Biochemist: The target is a winged helix-turn-helix domain-containing protein from Natrialbaceae: MTIETRPDPPQSQTALFELLSDETRLAIVRELYRHERTNPAAPGISFSSLGKRLDVDDSGRFNYHLRRLRGSLVEKRGDRYVLTTLGIRLGAFVVDEPVSLSVFDGSSREH

The starting nanobody, numbered sequentially along its chain, is: QVQLVESGGGLVQAGGSLRLSCAASGFPFSVRSMRWYRQAPGKEREWVAAISGVTGSAYYADSVKGRFTISRDNAKNTVYLQMNSLKPEDTAVYYCNVDAEDDSGNLREYWGQGTQVTVSA

Here is the predicted structure of the unmutated complex.
Amino acid sequence: MTIETRPDPPQSQTALFELLSDETRLAIVRELYRHERTNPAAPGISFSSLGKRLDVDDSGRFNYHLRRLRGSLVEKRGDRYVLTTLGIRLGAFVVDEPVSLSVFDGSSREH
Amino acid sequence: QVQLVESGGGLVQAGGSLRLSCAASGFPFSVRSMRWYRQAPGKEREWVAAISGVTGSAYYADSVKGRFTISRDNAKNTVYLQMNSLKPEDTAVYYCNVDAEDDSGNLREYWGQGTQVTVSA
Repeated sequence: MTIETRPDPPQSQTALFELLSDETRLAIVRELYRHERTNPAAPGISFSSLGKRLDVDDSGRFNYHLRRLRGSLVEKRGDRYVLTTLGIRLGAFVVDEPVSLSVFDGSSREH
Repeated sequence: QVQLVESGGGLVQAGGSLRLSCAASGFPFSVRSMRWYRQAPGKEREWVAAISGVTGSAYYADSVKGRFTISRDNAKNTVYLQMNSLKPEDTAVYYCNVDAEDDSGNLREYWGQGTQVTVSA
């Protein structure tokens, strides 16, 4: 489809969390993380399978978001997308941390 | 550099036990899922067991369920395979395996050199 390129890694924690501020990018990281948890023998999800799991209606926008995540939170291994080490840590934070964040501890503190 | 070094193989009689170790280095061990594979002479390499980095949940091939236990020690960066009630068909070279980033950030699959397990009748 497009030329395979990687964006530069985030240069700050703010830039890193901006990657997750989009609902589609967050959903991608969550889904890849859930797959990693239960499929330690066969990590990674193909473009088409991930799109189906997330019920995407626009593959071009979906690909745009995957490209935004590559090089920092997601990598491509063959025809499959797999979380980087940082992606696993952030996925764990979002999925496994049972709302220990200030956002989910009864009321929002940060904007 | 990612390195995986298996040890603990040897010759054992059927019904016996062995404990394999895989010492890992060069990547964030506690985050990554680890796997054991085996390859008998003349056969394709087959998956044996996997353990999740994050949850510690273990998964097994049907042929070894109830006899083998995979575990990990994050303080020692080591994964283990406890093999009980060994059978001659368990004879193989056993490999540990991981996906991790190389120095350039590319995700790659890494294998150890393997350790021989031989189970005599």

Structural biologist: The structures and effects on binding are computed rather than measured, so they may be mistaken.

Biochemist: What does R32->K in the binder's CDR1 do?

Structural biologist: Predicted affinity falls. Lysine keeps the hydrogen bond to target T85 but loses arginine's contact with target I88, and binder V31 slips away from target I88 and R89. Arginine's broader tip may suit this helix better. The starting design remains the template.

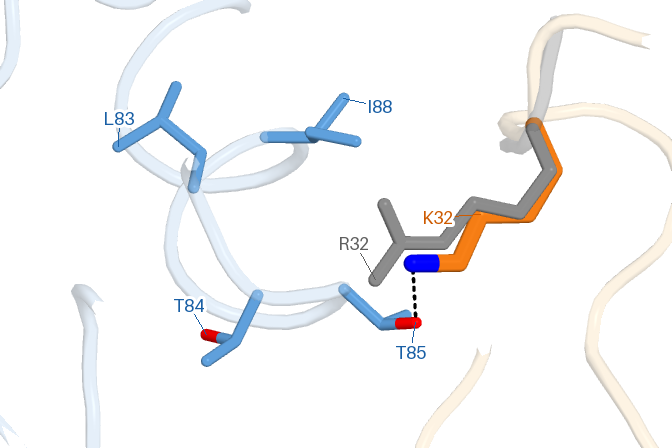
R32->K near target T85 and I88, with the old side chain gray, the new one orange and target residues blue. Only one of the repeated predictions is pictured each time, with dashes for its possible hydrogen bonds; the text counts only contacts that most of the models share.

Biochemist: And Y59->F in CDR2?

Structural biologist: Predicted affinity is about the same. Either ring rests against target T38 and P40, suggesting that the hydroxyl adds little here. The template keeps tyrosine.

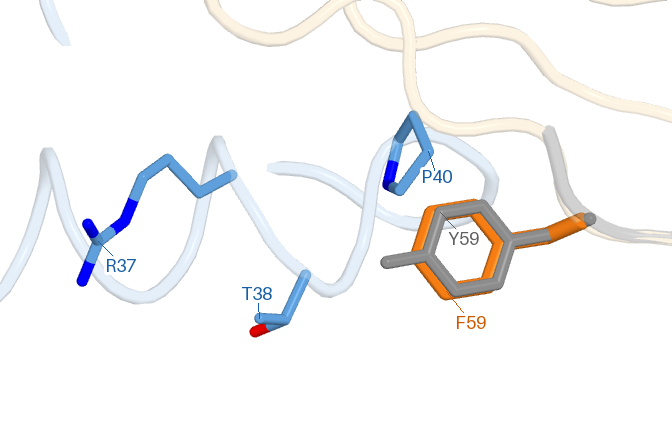
Y59->F beside target R37, T38 and P40.

Biochemist: What about R35->S in CDR1 together with S52->T in CDR2?

Structural biologist: The pair is predicted to destabilize the complex greatly, and neither edit is kept. Binder R35 hydrogen-bonds to the backbone of target P40 and lies against P40 and A41, while binder S52 only grazes the target. The variant cannot be placed reliably. Serine is probably too short to replace arginine, but the two effects cannot be separated.

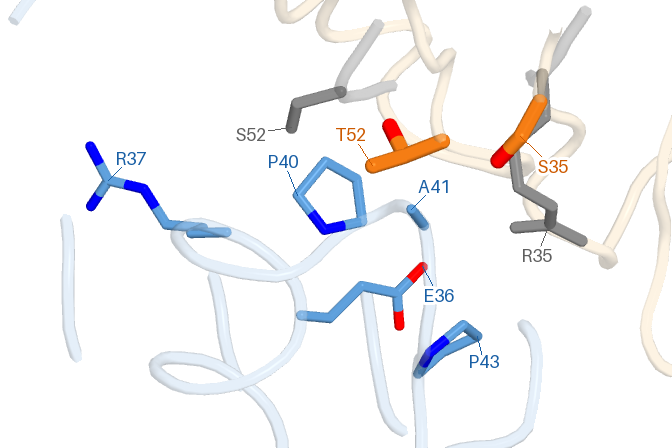
R35->S and S52->T with target E36, R37, P40, A41 and P43.

Biochemist: How does E101->F in CDR3 fare?

Structural biologist: Predicted affinity falls sharply, so glutamate stays. It sits against target T84 and T85, hydrogen-bonding to both the backbone and side chain of T85. A phenyl ring cannot make those bonds, which may be why no dependable binding arrangement emerges.

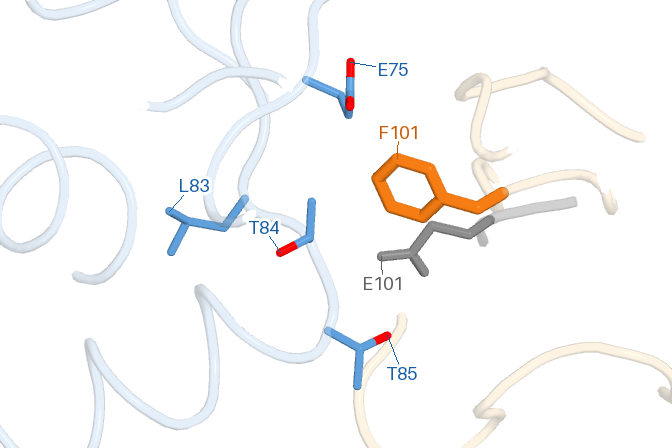
E101->F with target E75, L83, T84 and T85.

Biochemist: What happens with P28->A in CDR1?

Structural biologist: Predicted affinity rises, and this variant becomes the template. Proline leans on target T85, whereas alanine only brushes T85 and R89, and binder V31 loses its contact with target R89. These contacts don't explain the gain, though removing proline's backbone constraint might let the loop settle more comfortably.

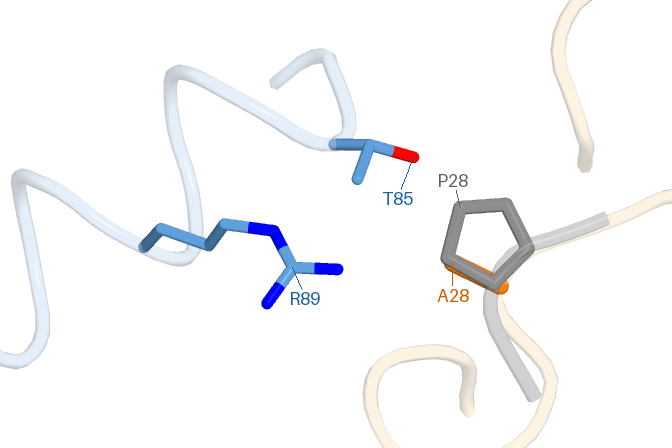
P28->A near target T85 and R89.

Biochemist: On that template, what does E101->S do?

Structural biologist: It is predicted to destabilize the complex severely and is dropped. The variant has no convincing placement on the target. Serine is polar, but it presumably lacks the reach and the two accepting oxygens that let glutamate engage target T85.

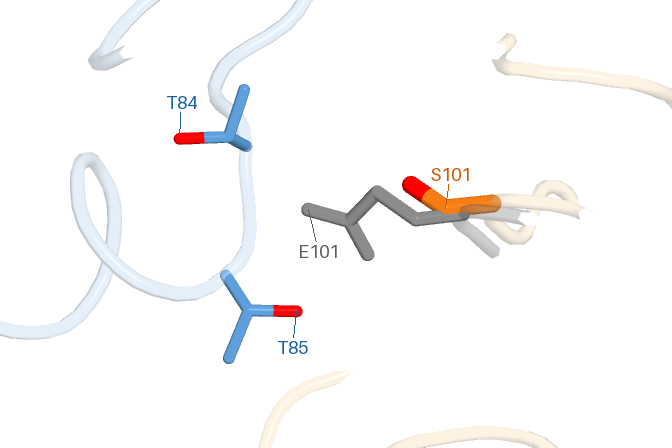
E101->S beside target T84 and T85.

Biochemist: And I51->T in CDR2?

Structural biologist: Predicted affinity hardly moves, and isoleucine stays. Both residues are at the fringe of target P40, so their different polarity probably matters little to the interface. Binder V31 loses contact with target I88 at no evident cost.

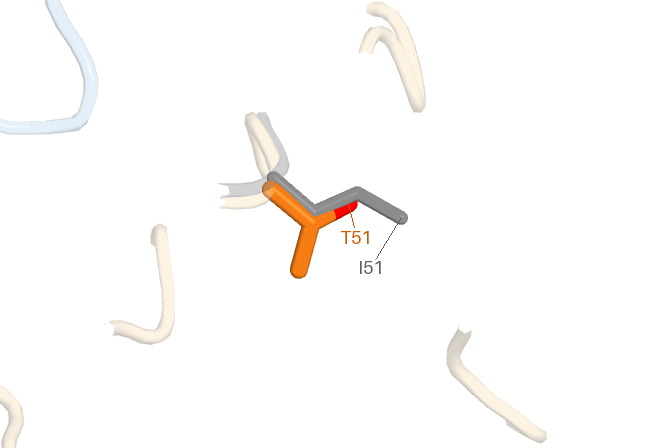
I51->T, with no target residue close enough to be drawn.

Biochemist: What comes of pairing S33->A in CDR1 with Y59->R in CDR2?

Structural biologist: Predicted affinity falls, leaving the template unchanged. Binder position 33 touches target P40 either way. Arginine at 59 also keeps that contact, but trades tyrosine's packing against target T38 for a hydrogen bond to its backbone, while binder V31 gains contact with target T85. Losing either the aromatic ring or the serine hydroxyl could be responsible.

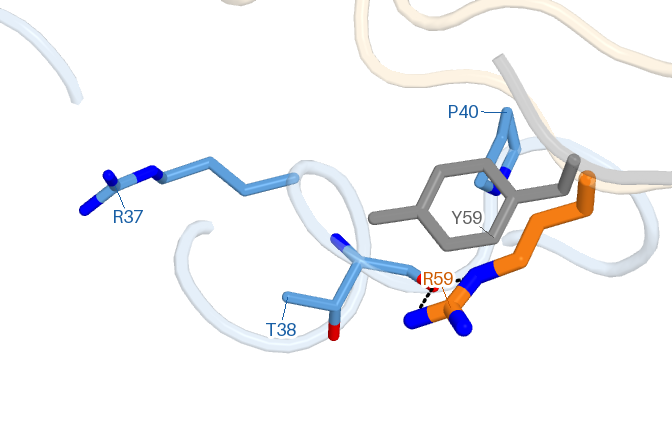
Y59->R with target R37, T38 and P40.

Biochemist: How about T55->S in CDR2 with E101->D in CDR3?

Structural biologist: Together they are predicted to stabilize the complex, and both enter the template. Serine stays against target R37 and adds a hydrogen bond to its backbone. Aspartate preserves glutamate's contacts with target T84 and T85, hydrogen bonds included, on a shorter side chain. Binder S52 now bonds to the backbone of target E36, binder V54 meets that same residue, and binder A28 reaches target T85. The loops may be seated more closely, though neither edit can take the credit alone.

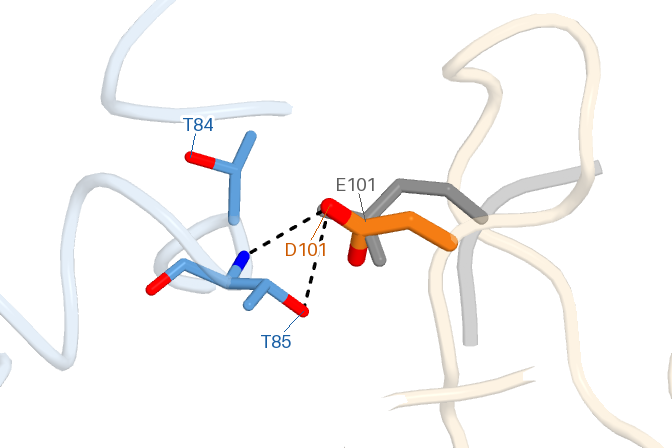
E101->D beside target T84 and T85.

Biochemist: What does D101->F do from there?

Structural biologist: Predicted affinity falls steeply, so aspartate is retained. The ring touches target E75 and T84 but gives up the hydrogen bonds to T85. Binder A28 and R32 also lose their hold on target T85, and R32 leaves target I88. New CDR2 contacts with target R37 and I88 apparently cannot compensate.

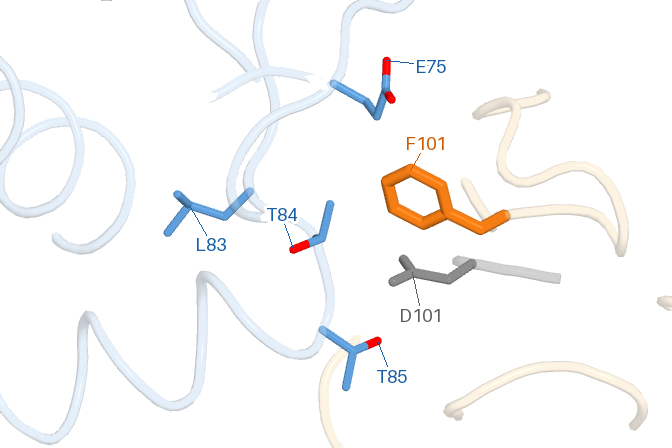
D101->F among target E75, L83, T84 and T85.

Biochemist: And S57->R in CDR2?

Structural biologist: This edit is predicted to destabilize the complex strongly and is left behind. Serine scarcely meets target R37 and P40, but arginine brings its positive charge close to that of R37. Repulsion is the likely cause, so even a peripheral position can matter.

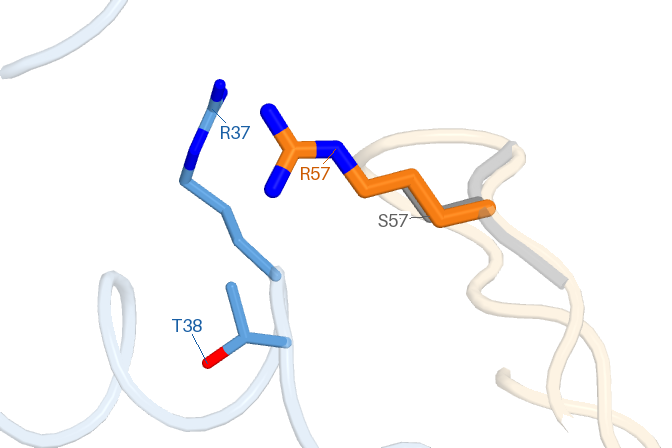
S57->R near target R37 and T38.

Biochemist: What is the effect of D99->I in CDR3?

Structural biologist: Predicted affinity rises, making this the new template. Aspartate forms a salt bridge with target R77. Isoleucine gives that up but still lies along R77 and also reaches target P43, while binder S52 gains contact with target R37. Covering proline and the nonpolar part of arginine may be worth more than a charge pair that must shed water to form.

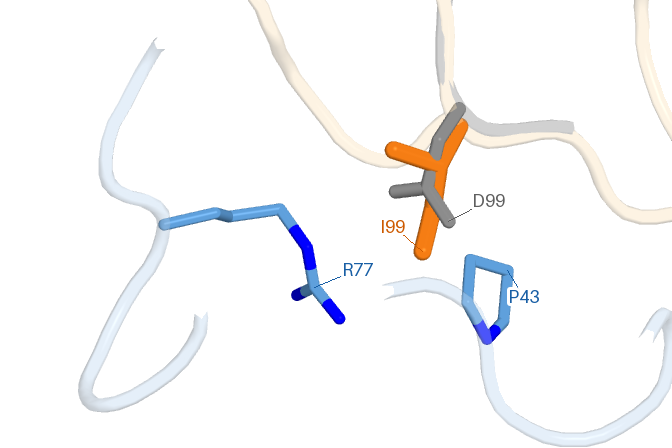
D99->I with target P43 and R77.

Biochemist: What about R35->I in CDR1?

Structural biologist: There is a large fall in predicted affinity, and arginine stays. In the template it bonds to the backbone of target P40 and touches A41 and P43. With isoleucine, the binder's placement becomes uncertain. This single edit suggests that the target loop needs a long hydrogen-bond donor, for which hydrophobic bulk is no substitute.

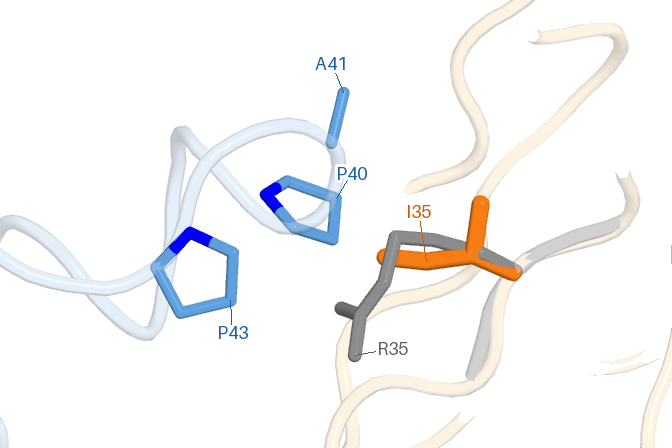
R35->I, laid onto the earlier design's pose, with target P40, A41 and P43.

Biochemist: How does L107->I in CDR3 compare?

Structural biologist: Predicted affinity is essentially level, so leucine remains. Both isomers cover target E75, R77 and V82, which suggests some tolerance in shape. Binder E109 loses its salt bridge to target R77 without a clear penalty.

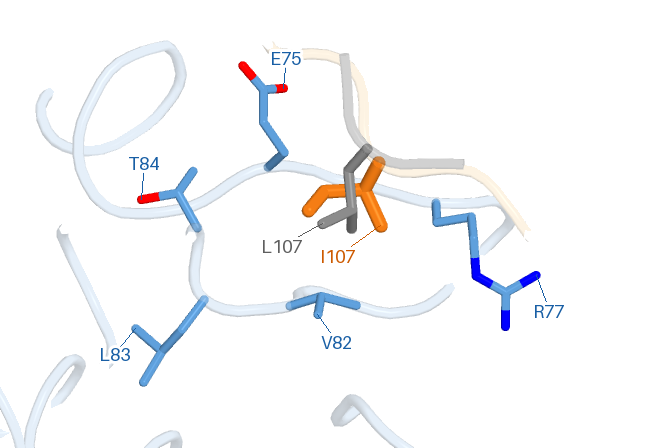
L107->I near target E75, R77 and V82.

Biochemist: And V54->L in CDR2?

Structural biologist: The complex is predicted to be about as stable, and the template keeps valine. Leucine retains the contacts with target Y33, E36 and R37 and extends to I88. Binder S33 gains a hydrogen bond to target E36, but binder S52 loses its bond to that residue's backbone and its packing against target R37. The gains and losses may cancel.

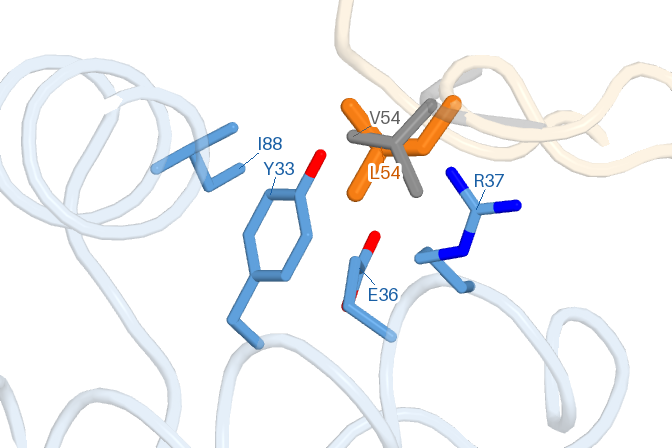
V54->L among target Y33, E36, R37 and I88.

Biochemist: What does D101->Y in CDR3 give?

Structural biologist: Predicted affinity falls a long way, and aspartate stays. Tyrosine lies against target E75 and T84 without the hydrogen bonds to T85. A hydroxyl on a bulky ring seems unable to stand in for the carboxylate.

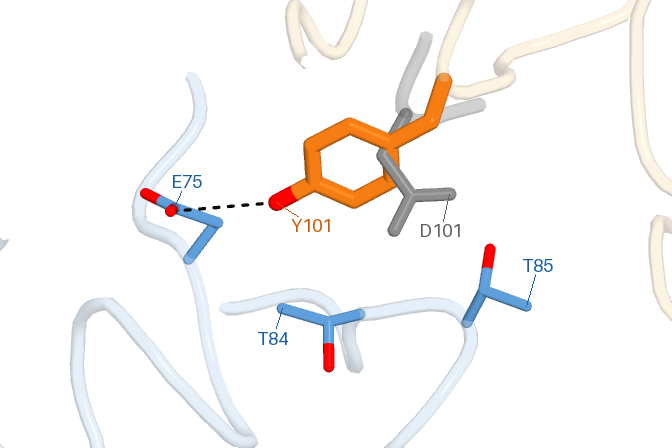
D101->Y with target E75, T84 and T85.

Biochemist: Which design is best overall?

Structural biologist: The template carrying P28->A, T55->S, D99->I and E101->D. Its predicted affinity is far above that of the starting design, and its interface is modelled with confidence. Its sequence is: QVQLVESGGGLVQAGGSLRLSCAASGFAFSVRSMRWYRQAPGKEREWVAAISGVSGSAYYADSVKGRFTISRDNAKNTVYLQMNSLKPEDTAVYYCNVIADDDSGNLREYWGQGTQVTVSA

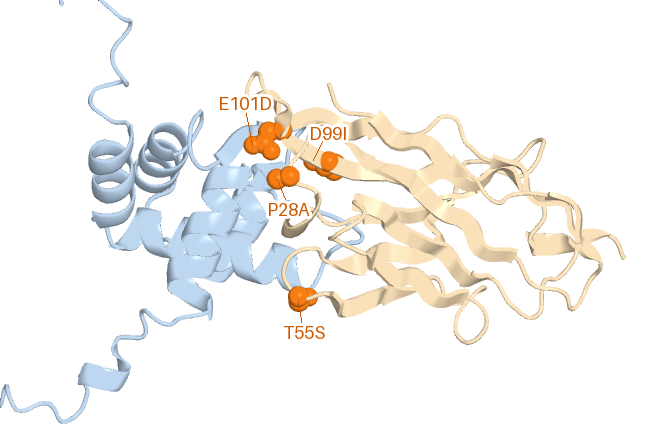
The whole final complex, with the target pale blue, the binder pale orange and the side chains that differ from the start as orange spheres.

Biochemist: So what does this target want from a binder?

Structural biologist: The predictions favor two polar anchors. One is a carboxylate at binder position 101, accepting hydrogen bonds from target T85 at the start of a helix. The other is arginine at binder position 35, reaching the backbone of target P40.

Around these, they favor hydrophobic side chains at binder positions 99 and 107, covering target P43 and the strand surface around R77, and arginine at binder position 32 against target I88. In CDR2, they support an aromatic ring at 59, valine or leucine at 54, and serines at 52 and 55 bonding to the target backbone around E36 and R37, although the benefit of S55 is seen only together with D101. Alanine is preferred to proline at binder position 28.

On the binder, they argue against serine or aromatic rings at 101, shorter replacements for R35, lysine at 32, and a positive charge at 57 next to target R37.